# A nanobody against a Peptococcus anti-sigma factor antagonist

Target, the anti-sigma factor antagonist from Peptococcus (possibly one domain of it): MASYCVKNYDGYVEVILEGDITLEQSFDFKEDIKKRIQELHIYNVMVDLEKVSFIDSSGLGMLISFYKEINEKQGQIVFFNVQEYVRKLLKLVNLDKIFSVLPDRPAALSALKETE

Starting nanobody, numbered sequentially rather than by an antibody scheme: DVQLVESGGGLVQAGGSLGLSCAASGTISSIGARGWYRQAPGKQREMVATSIPGRFTFYADSAKGRFTISRDNAKNTVYLQMNSLKPEDTAVYYCNYVSFPSRRHVAEYWGQGTQVTVSS

A model of the two together, with the target as the first chain:
Amino acid sequence: MASYCVKNYDGYVEVILEGDITLEQSFDFKEDIKKRIQELHIYNVMVDLEKVSFIDSSGLGMLISFYKEINEKQGQIVFFNVQEYVRKLLKLVNLDKIFSVLPDRPAALSALKETE
Amino acid sequence: DVQLVESGGGLVQAGGSLGLSCAASGTISSIGARGWYRQAPGKQREMVATSIPGRFTFYADSAKGRFTISRDNAKNTVYLQMNSLKPEDTAVYYCNYVSFPSRRHVAEYWGQGTQVTVSS
């Protein structure tokens, strides 16, 4: 079962995804998470993928939509704790050349703080 | 079984244009990423353009502003329009499809390549 959580911190937002991110979940997650980020007006975002073992093309579309919106607001988005399968998939589709992928939460926080 | 067939390559003068297409034969179970790569003699294969679902596209720096990737899902075909061609664009161009409907069914397909030669 897939789920998400959005946590508000001082100056940044953490989005935590869990489970298989597929067509069934991607539309609802995308709309809810984008709405929450817009309400917070915080465009320094880190996405925790630790508990995401699989993502299909719709799920990638969701991540890309977040990337595009944050960049359009001249913010920053980073992804971290990426499992090996998902990391290999990002490389196969060349998203490793676009997304900032960090190994863990401290590295993700450091990357966001560079833009302070 | 899926086979990718590129077409549209050839000889063109610098400043010219060329359109490549890549059609997939067979059944691909879901729509995934599609891309164009190229390999010049003695060089590593490099990404030129990538198309991902949601109309997201991106390009190598050497291709930005000159090349356009597009796709026709009904024909299971991906295209690369190349404008303002330069001799350094000379290479074998390959199309690439990546399908990932499930963890067990990740597949990567490559075409055999089509030669593009840009003369001065």
């Amino acid at each position: 079962m897939a789920s998400y959580c959005v946590k508000n911190y001082d100056g940044y937002v953490e989005v935590i995804l869990e489970g298989d991110i597929t067509l069934e979940q991607s539309f609802d997650f995308k709309e809810d998470i984008k709405k929450r980020i817009q309400e917070l007006h915080i465009y320094n975002v880190m996405v925790d993928l630790e508990k995401v073992s699989f993502i299909d093309s719709s799920g990638l579309g969701m991540l890309i939509s977040f990337y595009k919106e944050i960049n359009e607001k001249q913010g920053q988005i980073v992804f971290f704790n990426v499992q090996e399968y998902v990391r290999k998939l990002l490389k196969l589709v060349n998203l490793d050349k676009i997304f900032s992928v960090l190994p863990d939460r401290p590295a993700a926080l450091s990357a966001l703080k560079e833009t302070e | 079984d899926v086979q990718l067939v590129e077409s549209g390559g050839g000889l063109v003068q610098a400043g010219g244009s060329l359109g490549l297409s890549c059609a997939a034969s067979g059944t691909i179970s879901s729509i995934g990423a599609r891309g164009w790569y190229r390999q010049a003699p003695g060089k590593q294969r490099e990404m030129v353009a990538t198309s991902i679902p949601g109309r997201f596209t991106f390009y190598a720096d050497s291709a930005k502003g000159r090349f356009t990737i597009s796709r026709d899902n009904a024909k299971n075909t991906v295209y690369l329009q190349m404008n303002s061609l330069k001799p350094e664009d000379t290479a074998v161009y390959y199309c690439n499809y990546v399908s990932f409907p499930s963890r067990r069914h990740v597949a990567e397909y490559w075409g055999q390549g089509t030669q593009v030669t840009v003369s001065s």

All structures and effects on binding described here are computed predictions, not laboratory measurements.

## The CDR2 and CDR3 loops

Trial 1. Do P53->E, F100->N and R103->W together improve the binder's fit to the target?

Prediction: No, modelled binding is far worse. In the starting CDR3, F100 packs against target D56, S57, L60 and L89, and R103 forms a salt bridge with target D20. P53 in CDR2 only grazes the target. The variant has no reliable pose, and no single mutation can be blamed.

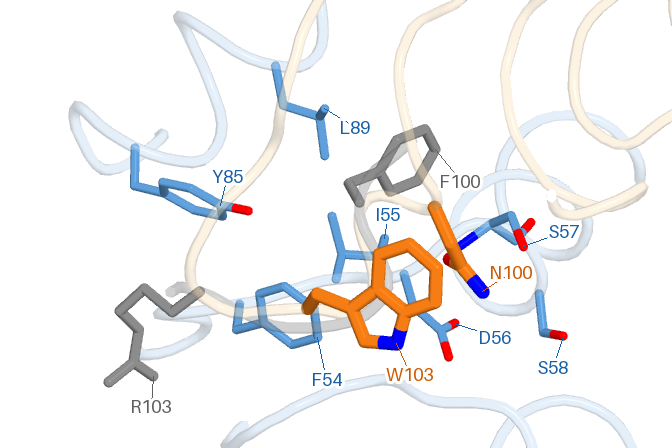
F100->N and R103->W laid onto the earlier pose near target F54, D56 and L89, with old side chains gray, new ones orange and target residues blue. These views use one predicted model apiece and draw its polar contacts as dashes; some don't hold up in repeat predictions, and the text doesn't count them.

Trial 2. If we swap in F56->G, does the binder hold on any differently?

Prediction: Yes, it is expected to lose much of its hold. The F56 ring in CDR2 lies against target I64, K68 and L95. Glycine leaves no side chain to cover this largely nonpolar patch, which may be why no convincing pose emerges.

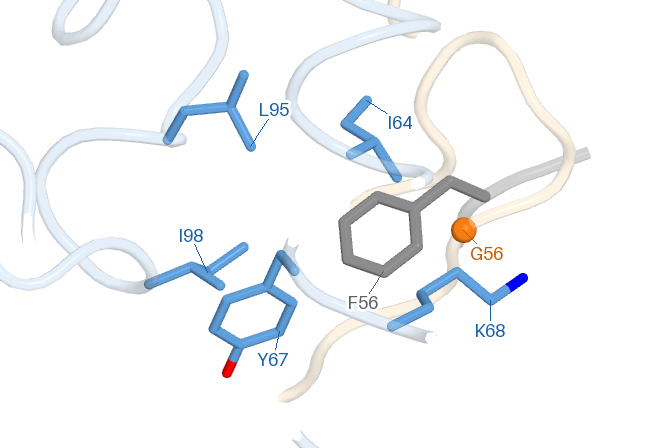
F56->G beside target I64, K68 and L95.

Trial 3. Which binds more strongly, R103->G or the running best?

Prediction: The running best has the stronger computed binding. R103 pairs with target D20, hydrogen-bonds to target S53 and rests on target F54. Glycine only brushes F54, and binder F100 also loses target D56. The long, charged side chain seems useful here.

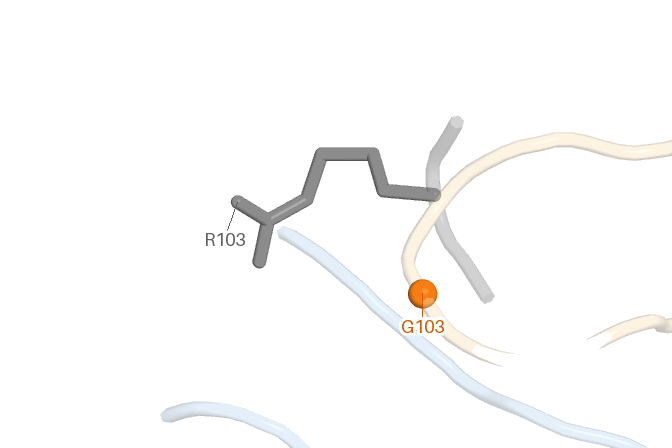
R103->G, with the old binder laid onto the new pose and no target residue close enough to draw.

Trial 4. Does F56->D improve complementarity at the interface?

Prediction: No, predicted binding worsens sharply, and the binder cannot be placed with confidence. Aspartate puts a charge where the ring met target I64 and L95. Target K68 is nearby, but this patch appears to need nonpolar bulk more than an opposite charge.

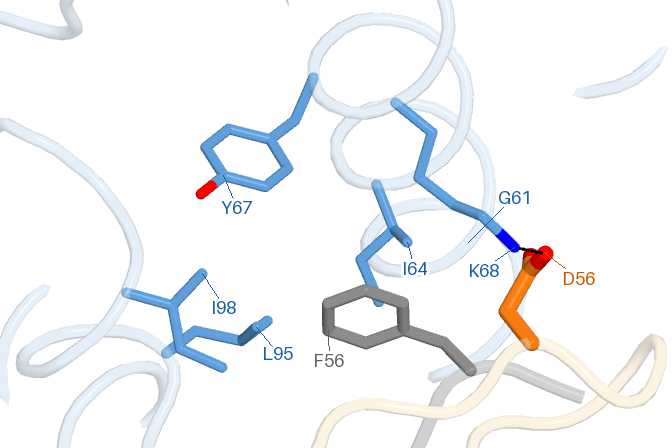
F56->D among target I64, Y67, K68 and L95.

## Around target V93, N94 and L95

Trial 5. With A33->L, P53->Q and V98->Y, does the binder's hold change?

Prediction: Yes, its modelled hold is far weaker, with no dependable pose. A33 in CDR1 and V98 in CDR3 both touch target V93, while P53 skims target S57 and G61. Larger side chains may crowd V93, though the mutations' effects cannot be separated here.

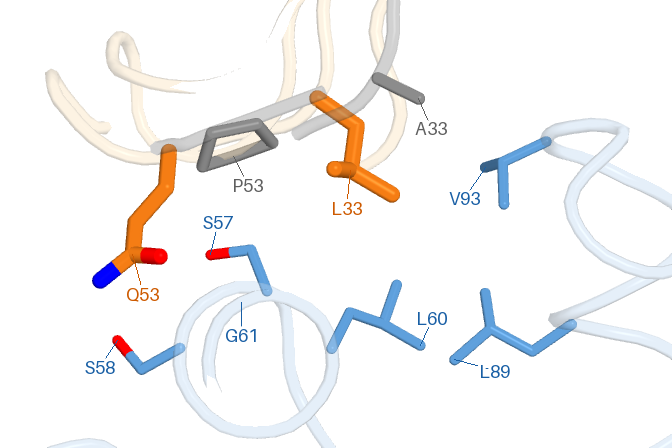
A33->L and P53->Q near target S57, G61 and V93.

Trial 6. How does T50->L rank against the running best?

Prediction: The running best is expected to bind far more strongly. T50 in CDR2 hydrogen-bonds to target N94, and the variant finds no clear pose. Leucine is larger and lacks the hydroxyl, so either crowding or lost polarity could be responsible.

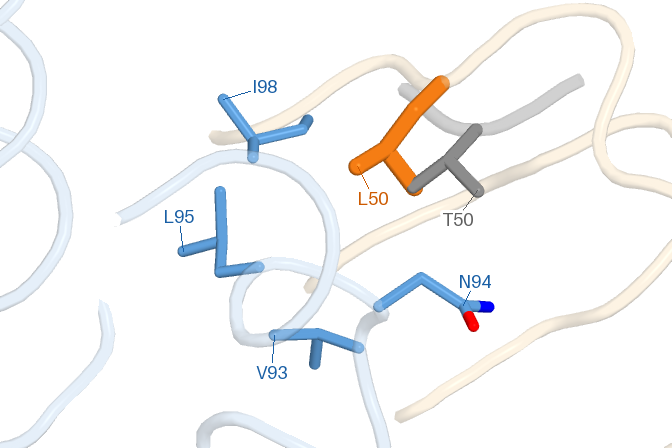
T50->L beside target V93, N94 and L95.

Trial 7. Do I31->H, F56->V and E108->F make a better interface?

Prediction: No, computed binding falls steeply, leaving no trustworthy pose. I31 in CDR1 and E108 in CDR3 hardly reach target S57 and L92, respectively. Shrinking the well-packed F56 is a plausible cause, given trials 2 and 4, but it is not isolated here.

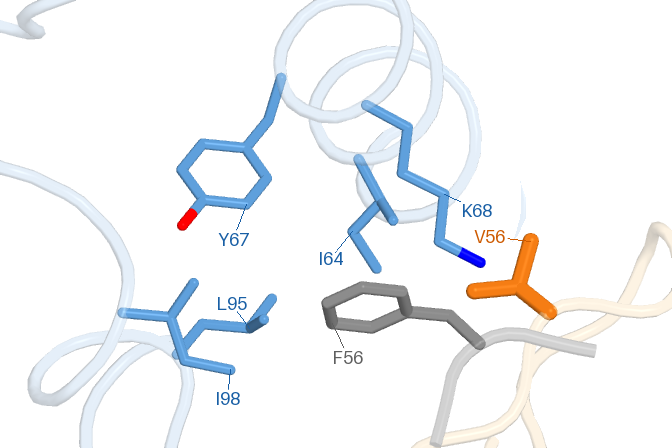
F56->V facing target I64, K68 and L95.

## Target S57, L60 and the neighboring surface

Trial 8. If we swap in P53->Y, does the grip change?

Prediction: Yes, the predicted grip weakens. Where proline made little contact, tyrosine hydrogen-bonds to the backbone of target S57 and packs against target L60, G61 and I64. Binder E108 also gains target L92. However, binder R103 loses target D20 and F54, and binder F100 loses target D56. The local gains seem to be outweighed by these losses in CDR3.

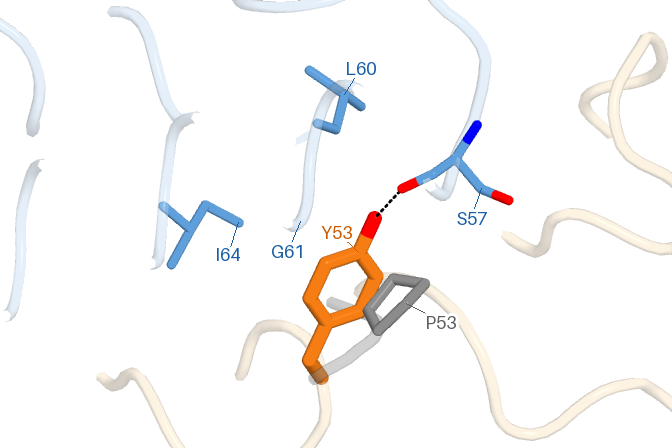
P53->Y against target S57, L60, G61 and I64.

Trial 9. Which binds more strongly, F100->Y or the running best?

Prediction: The running best, by a wide computed margin. The mutation adds only a hydroxyl, yet no reliable pose remains. The site that holds F100, lined by target D56, S57, L60 and L89, may have neither room nor a partner for a polar tip.

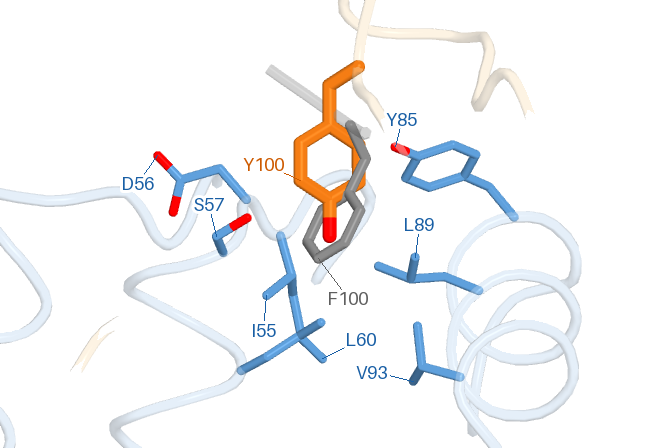
F100->Y near target D56, S57, L60 and L89.

Trial 10. Does T50->I improve the fit?

Prediction: No, modelled binding is far worse and the pose is uncertain. Isoleucine keeps threonine's branching but cannot make its side-chain hydrogen bond to target N94. As with leucine, a larger nonpolar residue seems unsuited to this spot.

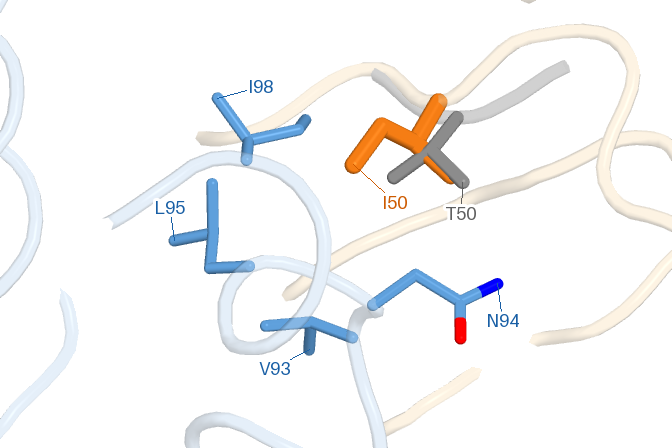
T50->I beside target N94, L95 and I98.

Trial 11. Does the binder hold on differently with T50->D, F100->L and S102->E?

Prediction: Yes, it is expected to hold far less well, with no credible pose. The mutations alter the partner of target N94, the packing against target L60 and L89, and a CDR3 serine that grazes target F54. New negative charges or the reshaped side chain at 100 could each contribute.

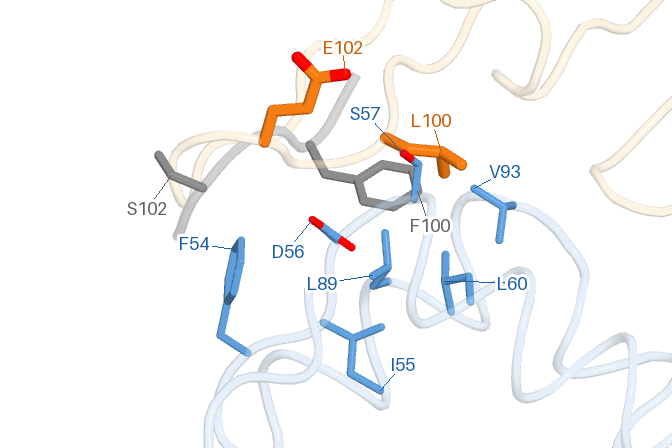
F100->L and S102->E near target F54, D56 and L89.

Trial 12. How does F100->M rank against the running best?

Prediction: The variant is predicted to bind more strongly and becomes the running best. Methionine keeps the ring's contacts with target D56, S57, L60 and L89, and binder E108 now packs against target L92. A flexible nonpolar chain may settle into this site more easily, though such similar contacts do not fully explain the gain.

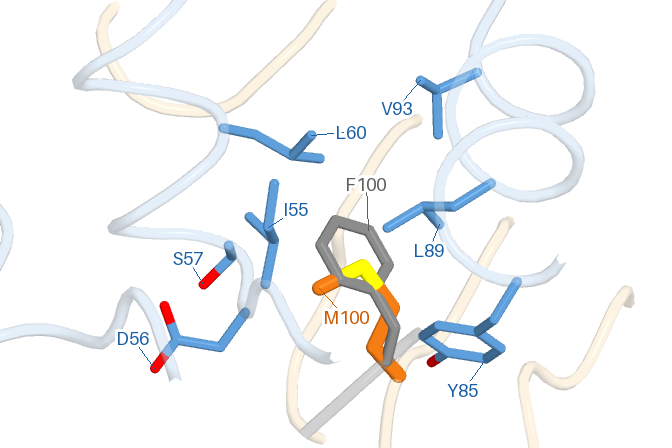
F100->M among target D56, S57, L60 and L89.

## CDR3 and the surface from target F54 to V93

Trial 13. With M100 carried forward, do P53->L, S99->T and R104->Y improve complementarity?

Prediction: Yes, computed binding improves, and all three mutations join the running best. In CDR3, R104 only brushed target Y85, whereas Y104 packs against target F54 and Y85 and hydrogen-bonds to target S53. Binder L53 reaches target S57 and L60, where proline had no steady contact. Neither residue at binder position 99 makes a lasting contact.

Elsewhere, binder F56 trades target Y67 for G61, binder F58 gains target I64, and binder V106 gains target K88. Binder M47 loses target K97, and the hydrogen bond from T50 to target N94 disappears, so that bond appears dispensable here. Added packing may explain the improvement, but this trial alone cannot divide the credit.

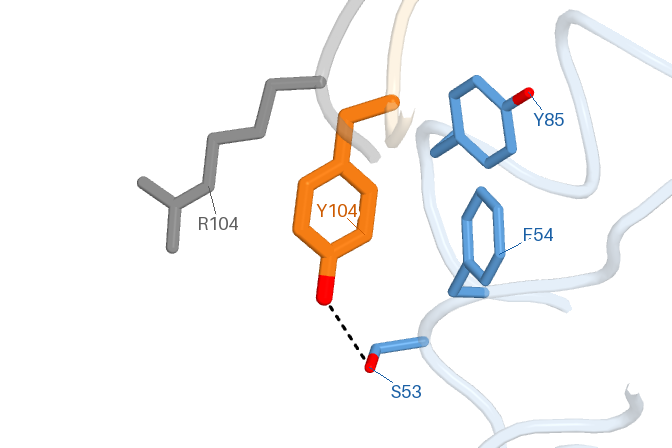
R104->Y beside target S53, F54 and Y85.

Trial 14. If we add A33->D, M100->L and R103->I, does the hold change?

Prediction: Yes, the modelled hold is far weaker, and the binder sits differently. Where A33 touched target V93, D33 hydrogen-bonds to target S57 but lies near the like charge of target D56. L100 makes only glancing contacts in place of methionine's packing. I103 lies on target L95 and I98, without arginine's salt bridge to target D20. Charge repulsion and lost anchors may both contribute.

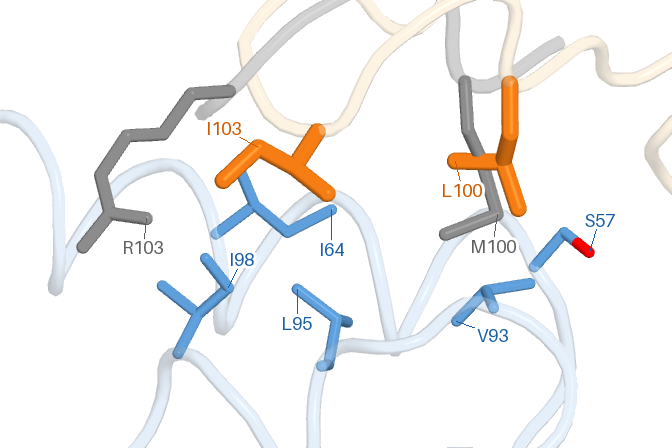
M100->L and R103->I, with the old binder laid onto the new pose, near target S57, I64, L95 and I98.

Trial 15. Which binds more strongly, V98->Y or the running best?

Prediction: The running best is expected to be far stronger. Tyrosine touches target L92 and V93 just as valine does. Yet binder L53 loses target L60, binder Y104 loses its hydrogen bond to target S53, and binder V106 loses target K88. The bulky ring probably pushes other parts of the interface apart.

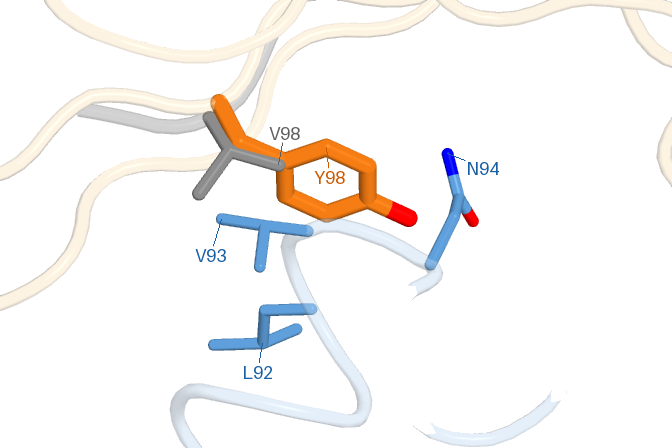
V98->Y against target L92, V93 and N94.

Trial 16. Does the reversion Y104->R improve the interface?

Prediction: No, predicted binding is far worse. Arginine keeps the contacts with target S53 and F54 and even adds a salt bridge to target D20. However, it gives up the packing on target Y85, and binder V106 loses target K88. This single mutation shows that Y104 matters in this design, probably because its ring suits the aromatic patch better than another charge does.

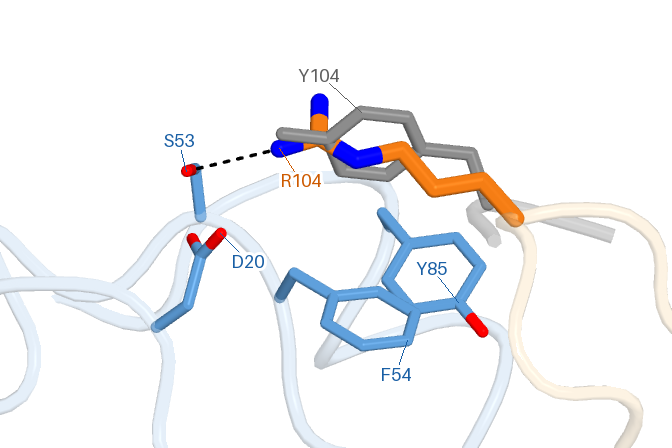
Y104->R near target D20, S53, F54 and Y85.

## The whole interface

The best design overall comes from trial 13 and carries P53->L, S99->T, F100->M and R104->Y. It is predicted to bind far better than the start, with moderate confidence in the modelled interface.

Final nanobody: DVQLVESGGGLVQAGGSLGLSCAASGTISSIGARGWYRQAPGKQREMVATSILGRFTFYADSAKGRFTISRDNAKNTVYLQMNSLKPEDTAVYYCNYVTMPSRYHVAEYWGQGTQVTVSS

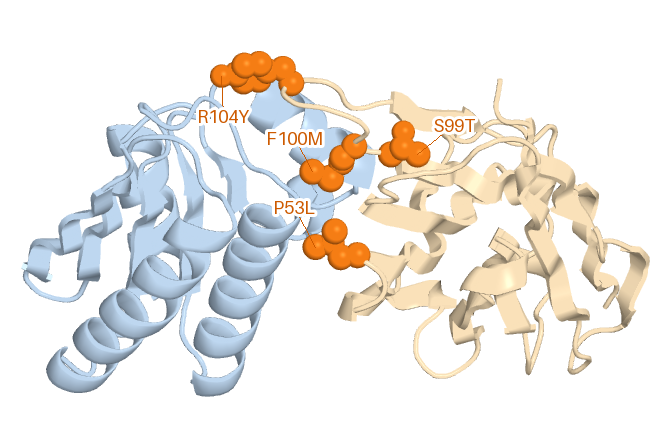
The final complex, with the target pale blue, the binder pale orange and side chains that differ from the start as orange spheres.

What does this target want from a binder?

The predictions favor close nonpolar packing supported by polar anchors. In CDR3, that means flexible M100 against target D56, S57 and L89, positive R103 paired with target D20, and aromatic Y104 on target F54 and Y85. In CDR2, they favor the F56 ring over target I64 and K68, accompanied by nonpolar I52, L53 and F58. Binder V106 covers target Y85, K88 and L92, and framework Y37 and M47 meet target N94, though these three were never varied.

The predictions also favor keeping binder T50 and V98 compact, and probably A33 too. They disfavor small or charged residues at binder position 56, glycine at 103, arginine at 104, and tyrosine at 53, 98 or 100. A new hydrogen bond or salt bridge does not ensure better predicted binding when contacts elsewhere are lost.